Review of a minibinder against a Paenibacillus death-on-curing toxin

The starting design was an 85-residue minibinder that laid two helices against its target, a death-on-curing family toxin of a type II toxin-antitoxin system from an unclassified Paenibacillus. All structures and binding effects described here came from computation, not measurement.

Target sequence: MYIQVTLEQIIMFHDFTLEQDGGLSGIKDYGHLEAIWDKPFHHYFGEELYPGLAYKAAIYLESIAQAHAFNDANKRTAVLVMLAFLSMNGRPLRCSEKELFDITIALVTRQIDIGIATNWIALNI

Starting design: KITDEEIEENKEQFFKRFKKFWKMDLDDAIKALKEAKEEEGEEDEEEDEELEEAIDEAKKKYKRREAEALAQFEQMFEEAKKQNQ

Predicted starting complex, target first:
């Protein structure tokens, strides 16, 4: 059983990154976060939609980053949440910060799909 | 099931990574301040002093926010230890 990142924790990351952007982009989008925060743990007909640690990590990254795909603060939130998830579950991600942001951008712009992102994470945990 | 000691090690690794992200953001903020000054034209000593003060203020803000974030991350990892029982 994996430790989940709570909605309150995701909001904390989001608020932190919003203040960093200087306040002029200060649209708070808690509704999006409320809608997607537990997505990695969703079930369909009693089966997990995203089985496995790396898959759930990729879903955190994708769902949060895509909530406001053109907002750099939102990409940083997604990255930090995914890193915290992996670290709390005993498999911290081993990569450079550049690699991490590059793969996040590639995922959000659909240059790679969730399967490629999942495999990359799996190889680096 | 991971141990509390493993969670603590992973927390410290996460803190190191966060500090790297934070440093990158501070460096970007400083770069933006310098670029804004260049657009105003050639430098003089008074405008250099204003830029230096703005950079110093940015560094103070970033250090304060780093401490606040780390305190909240500490609580997050303490909660993770409780869930791991």
């Amino acid at each position: 059983m994996y430790i989940q990142v709570t909605l309150e924790q995701i909001i904390m990351f989001h608020d932190f990154t919003l203040e960093q952007d200087g306040g002029l982009s200060g649209i708070k989008d808690y509704g999006h976060l409320e809608a997607i925060w537990d997505k990695p743990f969703h079930h369909y007909f009693g089966e997990e939609l995203y089985p496995g640690l790396a898959y759930k990590a990729a879903i955190y990254l994708e769902s949060i980053a895509q909530a406001h795909a053109f907002n750099d603060a939102n990409k940083r939130t997604a990255v930090l949440v995914m890193l915290a998830f992996l670290s709390m579950n005993g498999r911290p991600l081993r990569c450079s910060e550049k690699e991490l942001f590059d793969i996040t951008i590639a995922l959000v712009t659909r240059q790679i799909d969730i399967g490629i992102a999942t495999n990359w994470i799996a190889l680096n945990i | 099931k991971i141990t509390d000691e493993e969670i603590e090690e992973n927390k410290e690794q996460f803190f190191k990574r966060f500090k790297k992200f934070w440093k990158m953001d501070l460096d970007d903020a400083i770069k933006a301040l310098k670029e804004a000054k260049e657009e105003e034209g050639e430098e003089d000593e008074e405008e250099d002093e204003e830029l230096e003060e703005a950079i110093d203020e940015a560094k103070k803000k970033y250090k304060r926010r780093e401490a606040e974030a780390l305190a909240q991350f500490e609580q997050m990892f303490e909660e993770a230890k409780k869930q791991n029982q």

From the binder's first helix, Phe14, Phe18 and Phe21 covered a hydrophobic surface that included target Phe13, Leu80, Leu83 and Ala84. Beside them, binder Asn10 and Arg17 hydrogen-bonded to the target's backbone, and binder Asp25 formed a salt bridge with target Arg76. The second helix set Phe73, Met76 and Phe77 against an overlapping patch around target Met12, Phe13 and Met88. Each step made substitutions in the best binder so far, called the parent.

Step 1. After Asp25Ser+Phe73Ser, the predicted affinity for the target was lower. Ser25 touched target Gln20 and traded the salt bridge with target Arg76 for a hydrogen bond, while Ser73 hardly reached target Met12 and Phe13, which the ring had covered. Losing either the charge pair or the hydrophobic cover could have been responsible. The starting design remained the parent.

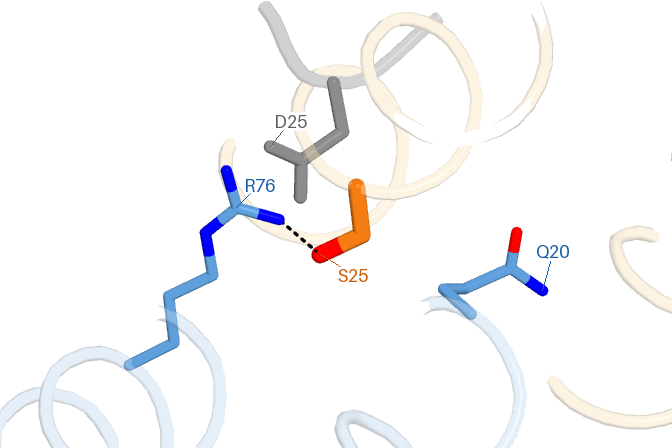
Asp25Ser beside target Gln20 and Arg76, with the old side chain in gray, the new one in orange and target residues in blue. These views use one predicted model apiece and draw its polar contacts as dashes; the description keeps to bonds found in a majority of the models.

Step 2. Arg17Gly+Met76Lys was predicted to bind far more weakly than the parent, and was dropped. Arg17 had bonded to the backbone of target Leu93 and Cys95 and paired with target Glu97; Met76 had lain among target Gln9, Phe13, Ala84 and Met88. The variant could not be placed reliably, so its contacts were unknown. Removing the arginine's bonds and putting a charge into a largely nonpolar site were both plausible causes.

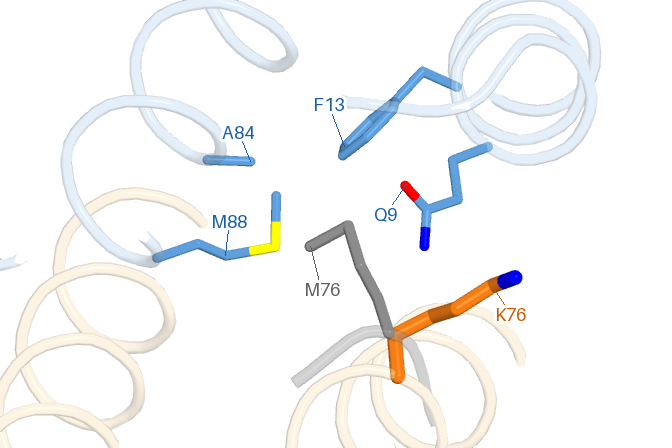
Met76Lys, overlaid on the parent's pose, with target Gln9, Phe13, Ala84 and Met88.

Step 3. Ile7Met+Lys61Arg made a better predicted binder. Ile7 had lacked a steady contact, whereas the longer, flexible methionine reached target Met88. Arg61, like the lysine before it, only grazed target Glu19. The new packing may have helped, but the substitutions were not tried separately. Both were carried forward in the new parent.

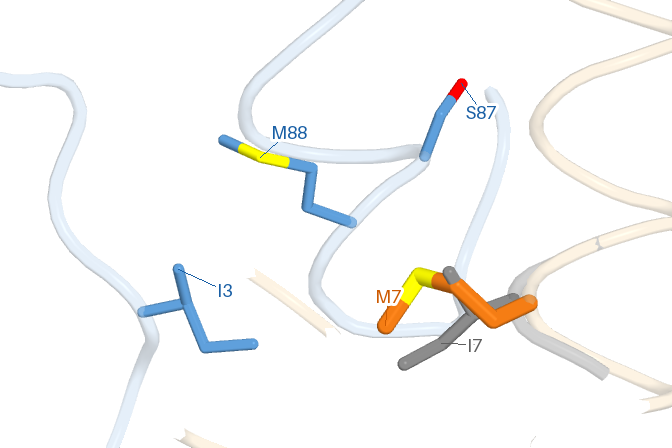
Ile7Met with target Ile3, Ser87 and Met88.

Step 4. The computed consequence of Asn10Arg+Glu68Lys was weakened binding. Arg10 still lay against target Ser87 and Pro92 but lacked the asparagine's hydrogen bond to the Ser87 backbone, and Lys68 gave up a marginal contact with target Phe16. The short amide may have fitted this spot better, although the charge reversal at binder position 68 could also have mattered. Neither was kept.

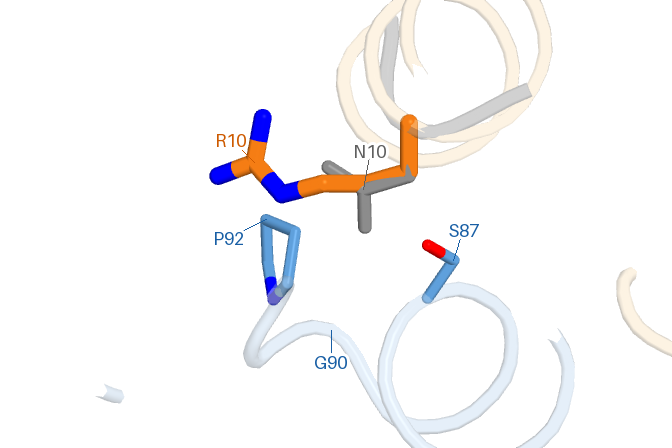
Asn10Arg with target Ser87, Gly90 and Pro92.

Step 5. After Asp25Trp, the modelled affinity was higher. In this parent, Asp25 had been hydrogen-bonded to target Gln20. The tryptophan instead rested on target Arg76 and Leu80, while binder Phe21 left that leucine and binder Met24 met target Glu97. A broad indole ring can lie against both an arginine and an aliphatic side chain, which probably explained the gain. This variant became the parent.

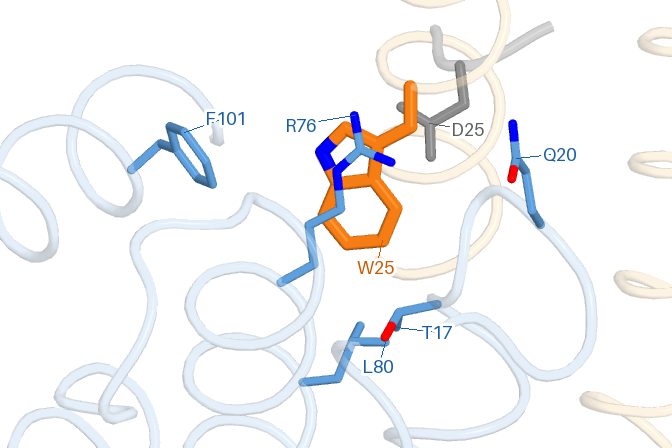
Asp25Trp among target Gln20, Arg76, Leu80 and Phe101.

Step 6. Against the parent, Met7Phe was about equivalent in predicted binding. The ring only brushed target Met88, and binder Asn10 lost its hydrogen bond to the backbone of target Ser87. Apparently neither that bond nor close packing from binder position 7 was indispensable, a reason for caution in explaining step 3. Met7 stayed.

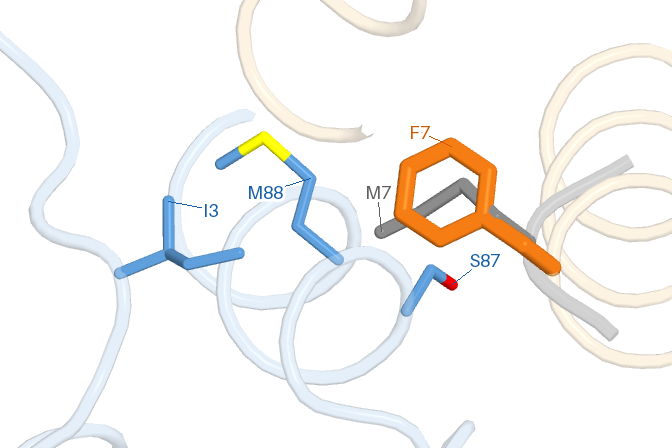
Met7Phe with target Ile3, Ser87 and Met88.

Step 7. Phe77Gly produced a far worse binder in the prediction. The phenylalanine had covered target Ser87 and Met88, whereas glycine made no lasting contact; binder Met24 also came away from target Glu97. As a lone substitution, this showed that the position mattered, probably through hydrophobic packing, though glycine may also have loosened the binder's helix. Phe77 was retained.

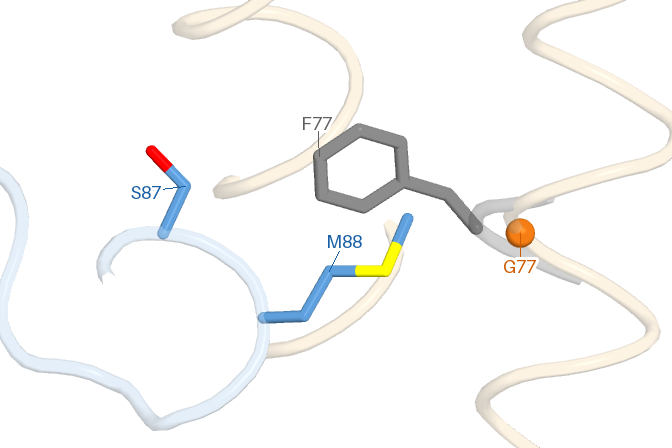
Phe77Gly opposite target Ser87 and Met88.

Step 8. The expected result of Glu57Arg+Phe73Ile was roughly preserved binding. Binder position 57 had no steady contact with either side chain. Ile73 kept hold of target Phe13 and exchanged target Met12 for Phe16. Together with step 1, this suggested that binder position 73 wanted a hydrophobic side chain but did not need a ring. The parent was unchanged.

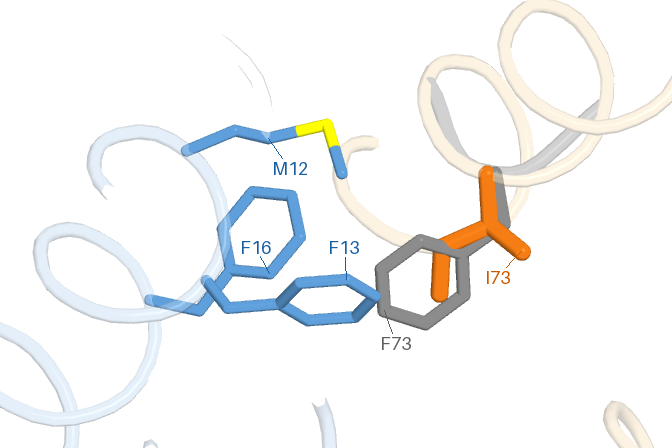
Phe73Ile with target Met12, Phe13 and Phe16.

Step 9. With Phe14Leu+Arg17Glu, the computed affinity fell. Leu14 still touched target Leu83 and Ala84 and added Ser87, but no longer reached target Phe13. Glu17 lost the arginine's backbone hydrogen bonds and its salt bridge with target Glu97. A carboxylate cannot donate to backbone carbonyls and would tend to repel that glutamate, so either substitution could have hurt. The pair was discarded.

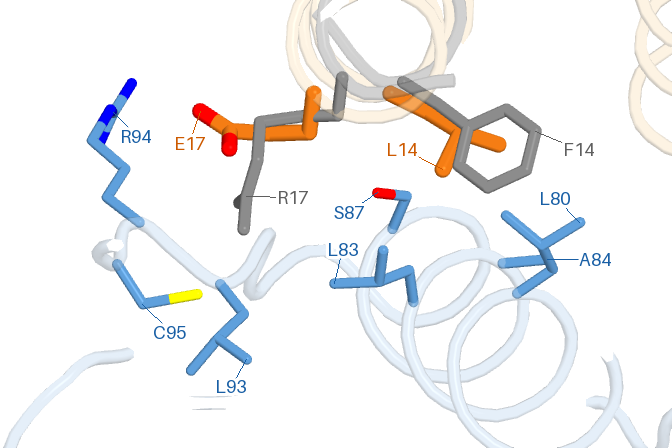
Phe14Leu+Arg17Glu with target Leu83, Ala84, Ser87, Leu93 and Cys95.

Step 10. Trp25Ser was modelled as binding more weakly than the parent. Serine hydrogen-bonded to target Gln20 but gave up the packing against target Arg76 and Leu80. Binder Phe21 picked up target Leu80 and Phe101, and binder Arg65 paired with target Glu19, without making up the difference. A small polar residue seemed a poor replacement for the indole's surface, and Trp25 stayed.

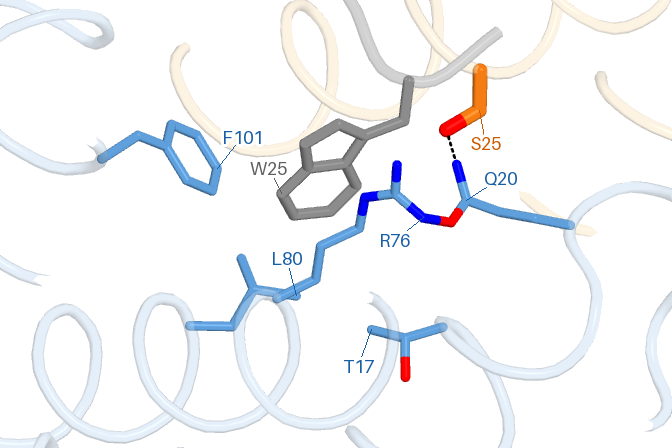
Trp25Ser among target Gln20, Arg76, Leu80 and Phe101.

Step 11. Trp25Ser+Gln72Leu gave a worse predicted binder. This time Ser25 hydrogen-bonded to target Arg76, while Leu72 kept the glutamine's contact with target Met12 and lost that with target Phe16. The serine alone had already been unfavorable, so the leucine's own effect was unclear, beyond its failure to compensate. Neither was adopted.

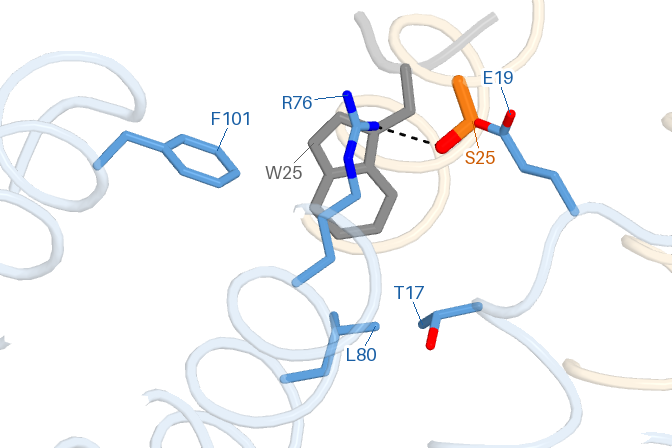
Trp25Ser with target Glu19, Arg76, Leu80 and Phe101.

Step 12. Lys20Leu+Arg61Asn left predicted binding essentially preserved. Leu20 leaned on target Glu97 as the lysine had, and binder position 61 made no steady contact before or after. Lys20 had formed no salt bridge in this parent, which may be why its charge could be spared. The parent stood.

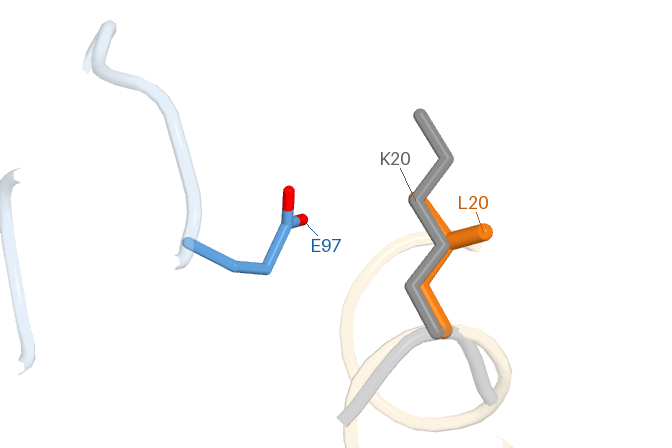
Lys20Leu beside target Glu97.

Step 13. After Phe14Lys+Arg17Lys, the expected affinity was far lower, and no dependable bound arrangement emerged. Phe14 had sat against target Phe13, Leu83 and Ala84, where burying a lysine would probably be costly. Lys17 kept the positive charge but lacked the branched guanidinium group that lets arginine bond in several directions. Their shares of the loss could not be separated, and both were dropped.

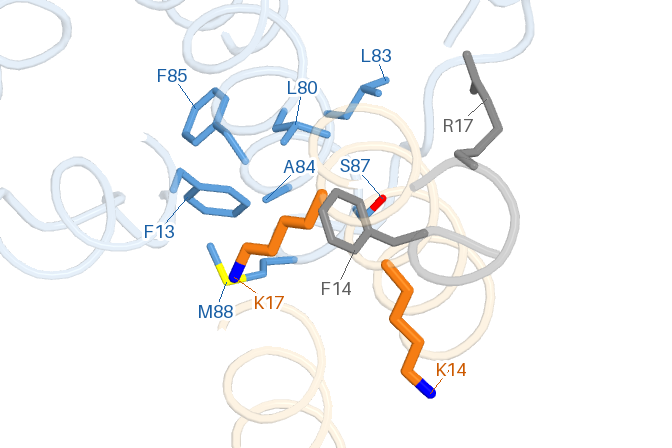
Phe14Lys+Arg17Lys, overlaid on the parent's pose, with target Phe13, Leu80, Leu83 and Ala84.

Step 14. Relative to the parent, Ile2His+Asn10Met had weaker computed binding. His2 touched target Gly90 as the isoleucine had. Met10 also settled on that glycine, leaving target Ser87 and Pro92 and forfeiting the backbone hydrogen bond. As in step 4, asparagine looked the better fit, though both steps included a second substitution and step 6 had lost the same bond without clear cost. The parent was kept.

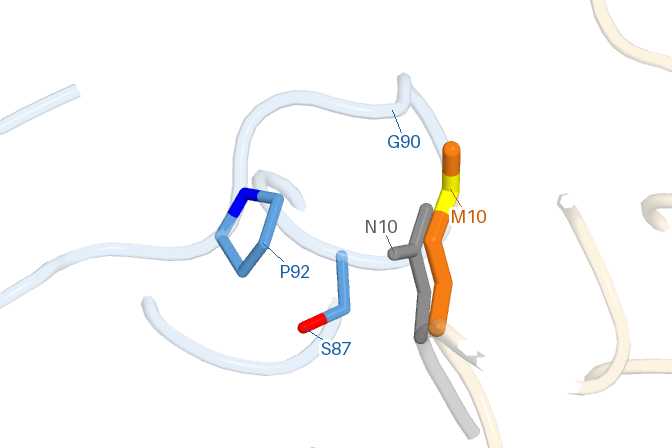
Asn10Met with target Ser87, Gly90 and Pro92.

Step 15. Ala69Trp+Met76His was predicted to be a far worse binder. Trp69 spread over target Met12, Phe13 and Phe16, where alanine had touched only Phe16. His76 left target Phe13 and Ala84 for Ile3, Val5 and Thr6 and hydrogen-bonded to target Gln9. Binder Phe14 also lost target Phe13. Despite the new contacts, the bulky tryptophan, the more polar histidine or both may have disrupted the central packing. Neither was carried forward.

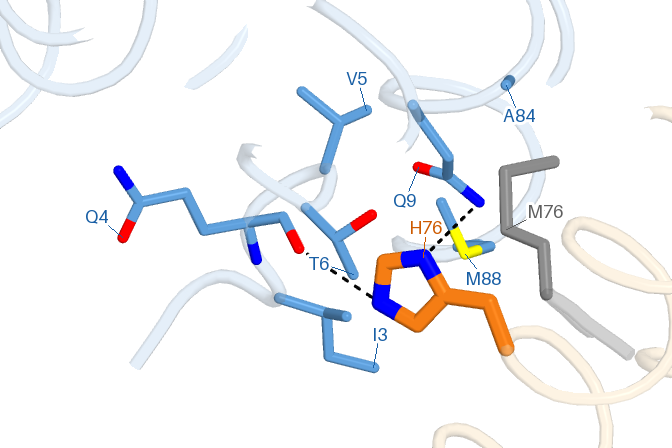
Met76His with target Ile3, Val5, Thr6, Gln9, Ala84 and Met88.

Step 16. The modelled consequence of Phe21Leu+Arg65Leu was strengthened binding. Leu21 kept only target Glu97, giving up the ring's contacts with target Val79, Leu83 and Leu100. Leu65 replaced a hydrogen bond to the backbone of target Asp15 with packing against target Phe16, Glu19 and Gln20. Binder Trp22 and Tyr62 also met target Gln20, and binder Lys20 formed a salt bridge with target Glu97. A closer fit along that target helix around Gln20 was a plausible cause, though neither leucine was tested alone. Both entered the new parent.

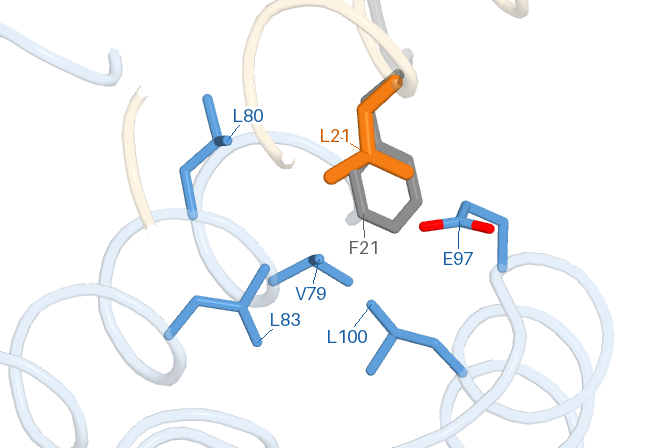
Phe21Leu with target Val79, Leu80, Leu83, Glu97 and Leu100.

Step 17. After Leu21Lys, the predicted affinity was about the same. The lysine ran along target Val79 and Leu83 and formed a salt bridge with target Glu97, while binder Lys20 lost its own bridge to that residue. One charge pair may simply have replaced another; a new one between binder Asp28 and target Arg76 brought no evident net gain. Leu21 stayed.

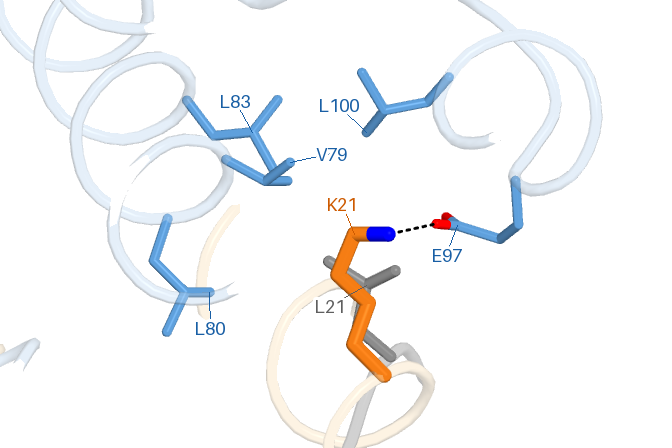
Leu21Lys with target Val79, Leu83 and Glu97.

Step 18. Arg17Gln+Tyr62Phe was computed to bind about as well as the parent. Gln17 held on to target Leu83 and the backbone of target Leu93, but lost the bond to target Cys95 and the salt bridge with target Glu97. Phe62 lay against target Gln20 as tyrosine had. A neutral hydrogen-bond donor therefore seemed adequate at binder position 17 in this setting. The parent was not replaced.

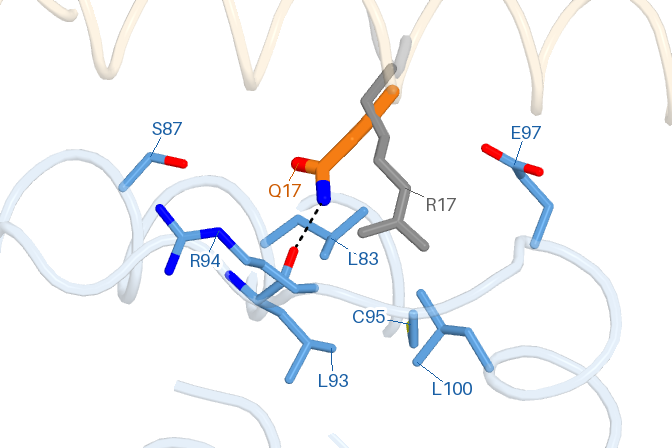
Arg17Gln with target Leu83, Leu93, Cys95 and Glu97.

Step 19. Tyr62Ser+Met76Trp brought no appreciable change in predicted binding. Ser62 hydrogen-bonded to target Gln20 instead of packing against it. Trp76 kept target Gln9 and Phe13 and exchanged target Ala84 and Met88 for Met12. Being more hydrophobic than the lysine or histidine tried there, tryptophan may have preserved enough of the nonpolar cover. The substitutions were not adopted.

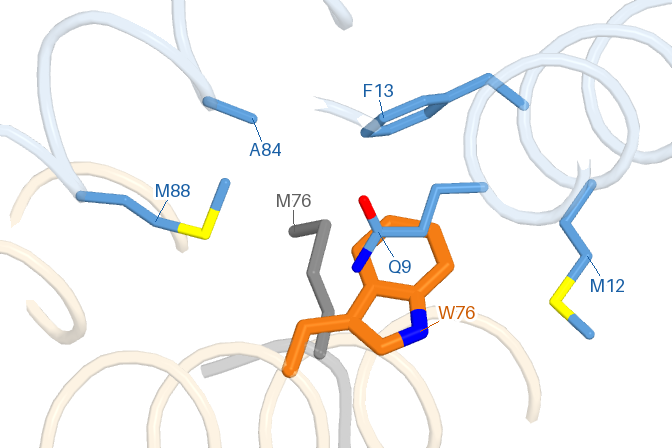
Met76Trp with target Gln9, Met12, Phe13, Ala84 and Met88.

The best design overall was the one from step 16, carrying Ile7Met+Phe21Leu+Asp25Trp+Lys61Arg+Arg65Leu. It was predicted to bind far better than the starting design.

Final design: KITDEEMEENKEQFFKRFKKLWKMWLDDAIKALKEAKEEEGEEDEEEDEELEEAIDEAKKRYKRLEAEALAQFEQMFEEAKKQNQ

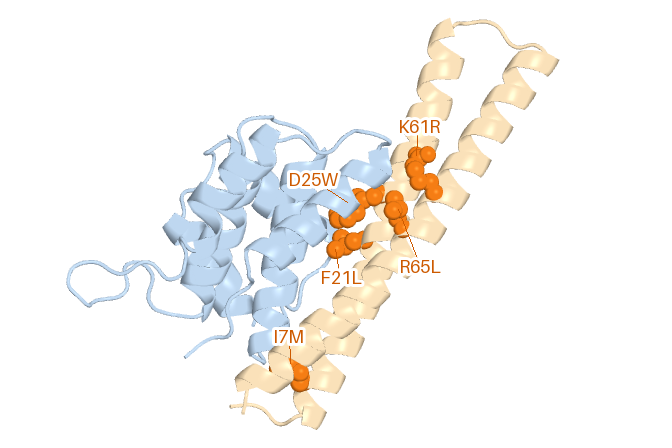
The whole final complex, with the target in pale blue, the binder in pale orange and the side chains that differ from the start as orange spheres.

For this target, the predictions favored a binder that kept hydrophobic side chains over target Phe13, Leu80, Leu83, Ala84 and Met88. The clearest evidence came from single substitutions: tryptophan at binder position 25, against target Arg76 and Leu80, did better than aspartate or serine, and phenylalanine at binder position 77 did far better than glycine. Paired substitutions pointed less firmly to binder Phe14, phenylalanine or isoleucine at 73, and methionine or tryptophan at 76. Binder Leu65, beside target Phe16 and Gln20, was favored together with Leu21, as was binder Met7 together with Arg61.

Around that core, the predictions leaned toward asparagine at binder position 10 and a donor able to reach the backbone of target Leu93, arginine or glutamine, at binder position 17. Binder positions 7, 20, 21, 57, 61 and 62 accepted some variation, and salt bridges came and went with little apparent effect. The changes to avoid were stripping the large side chain from binder position 25 or 77 and, on the weaker evidence of pairs, placing charged or polar residues at 14, 73 or 76, glycine, glutamate or lysine at 17, or a bulky ring at 69.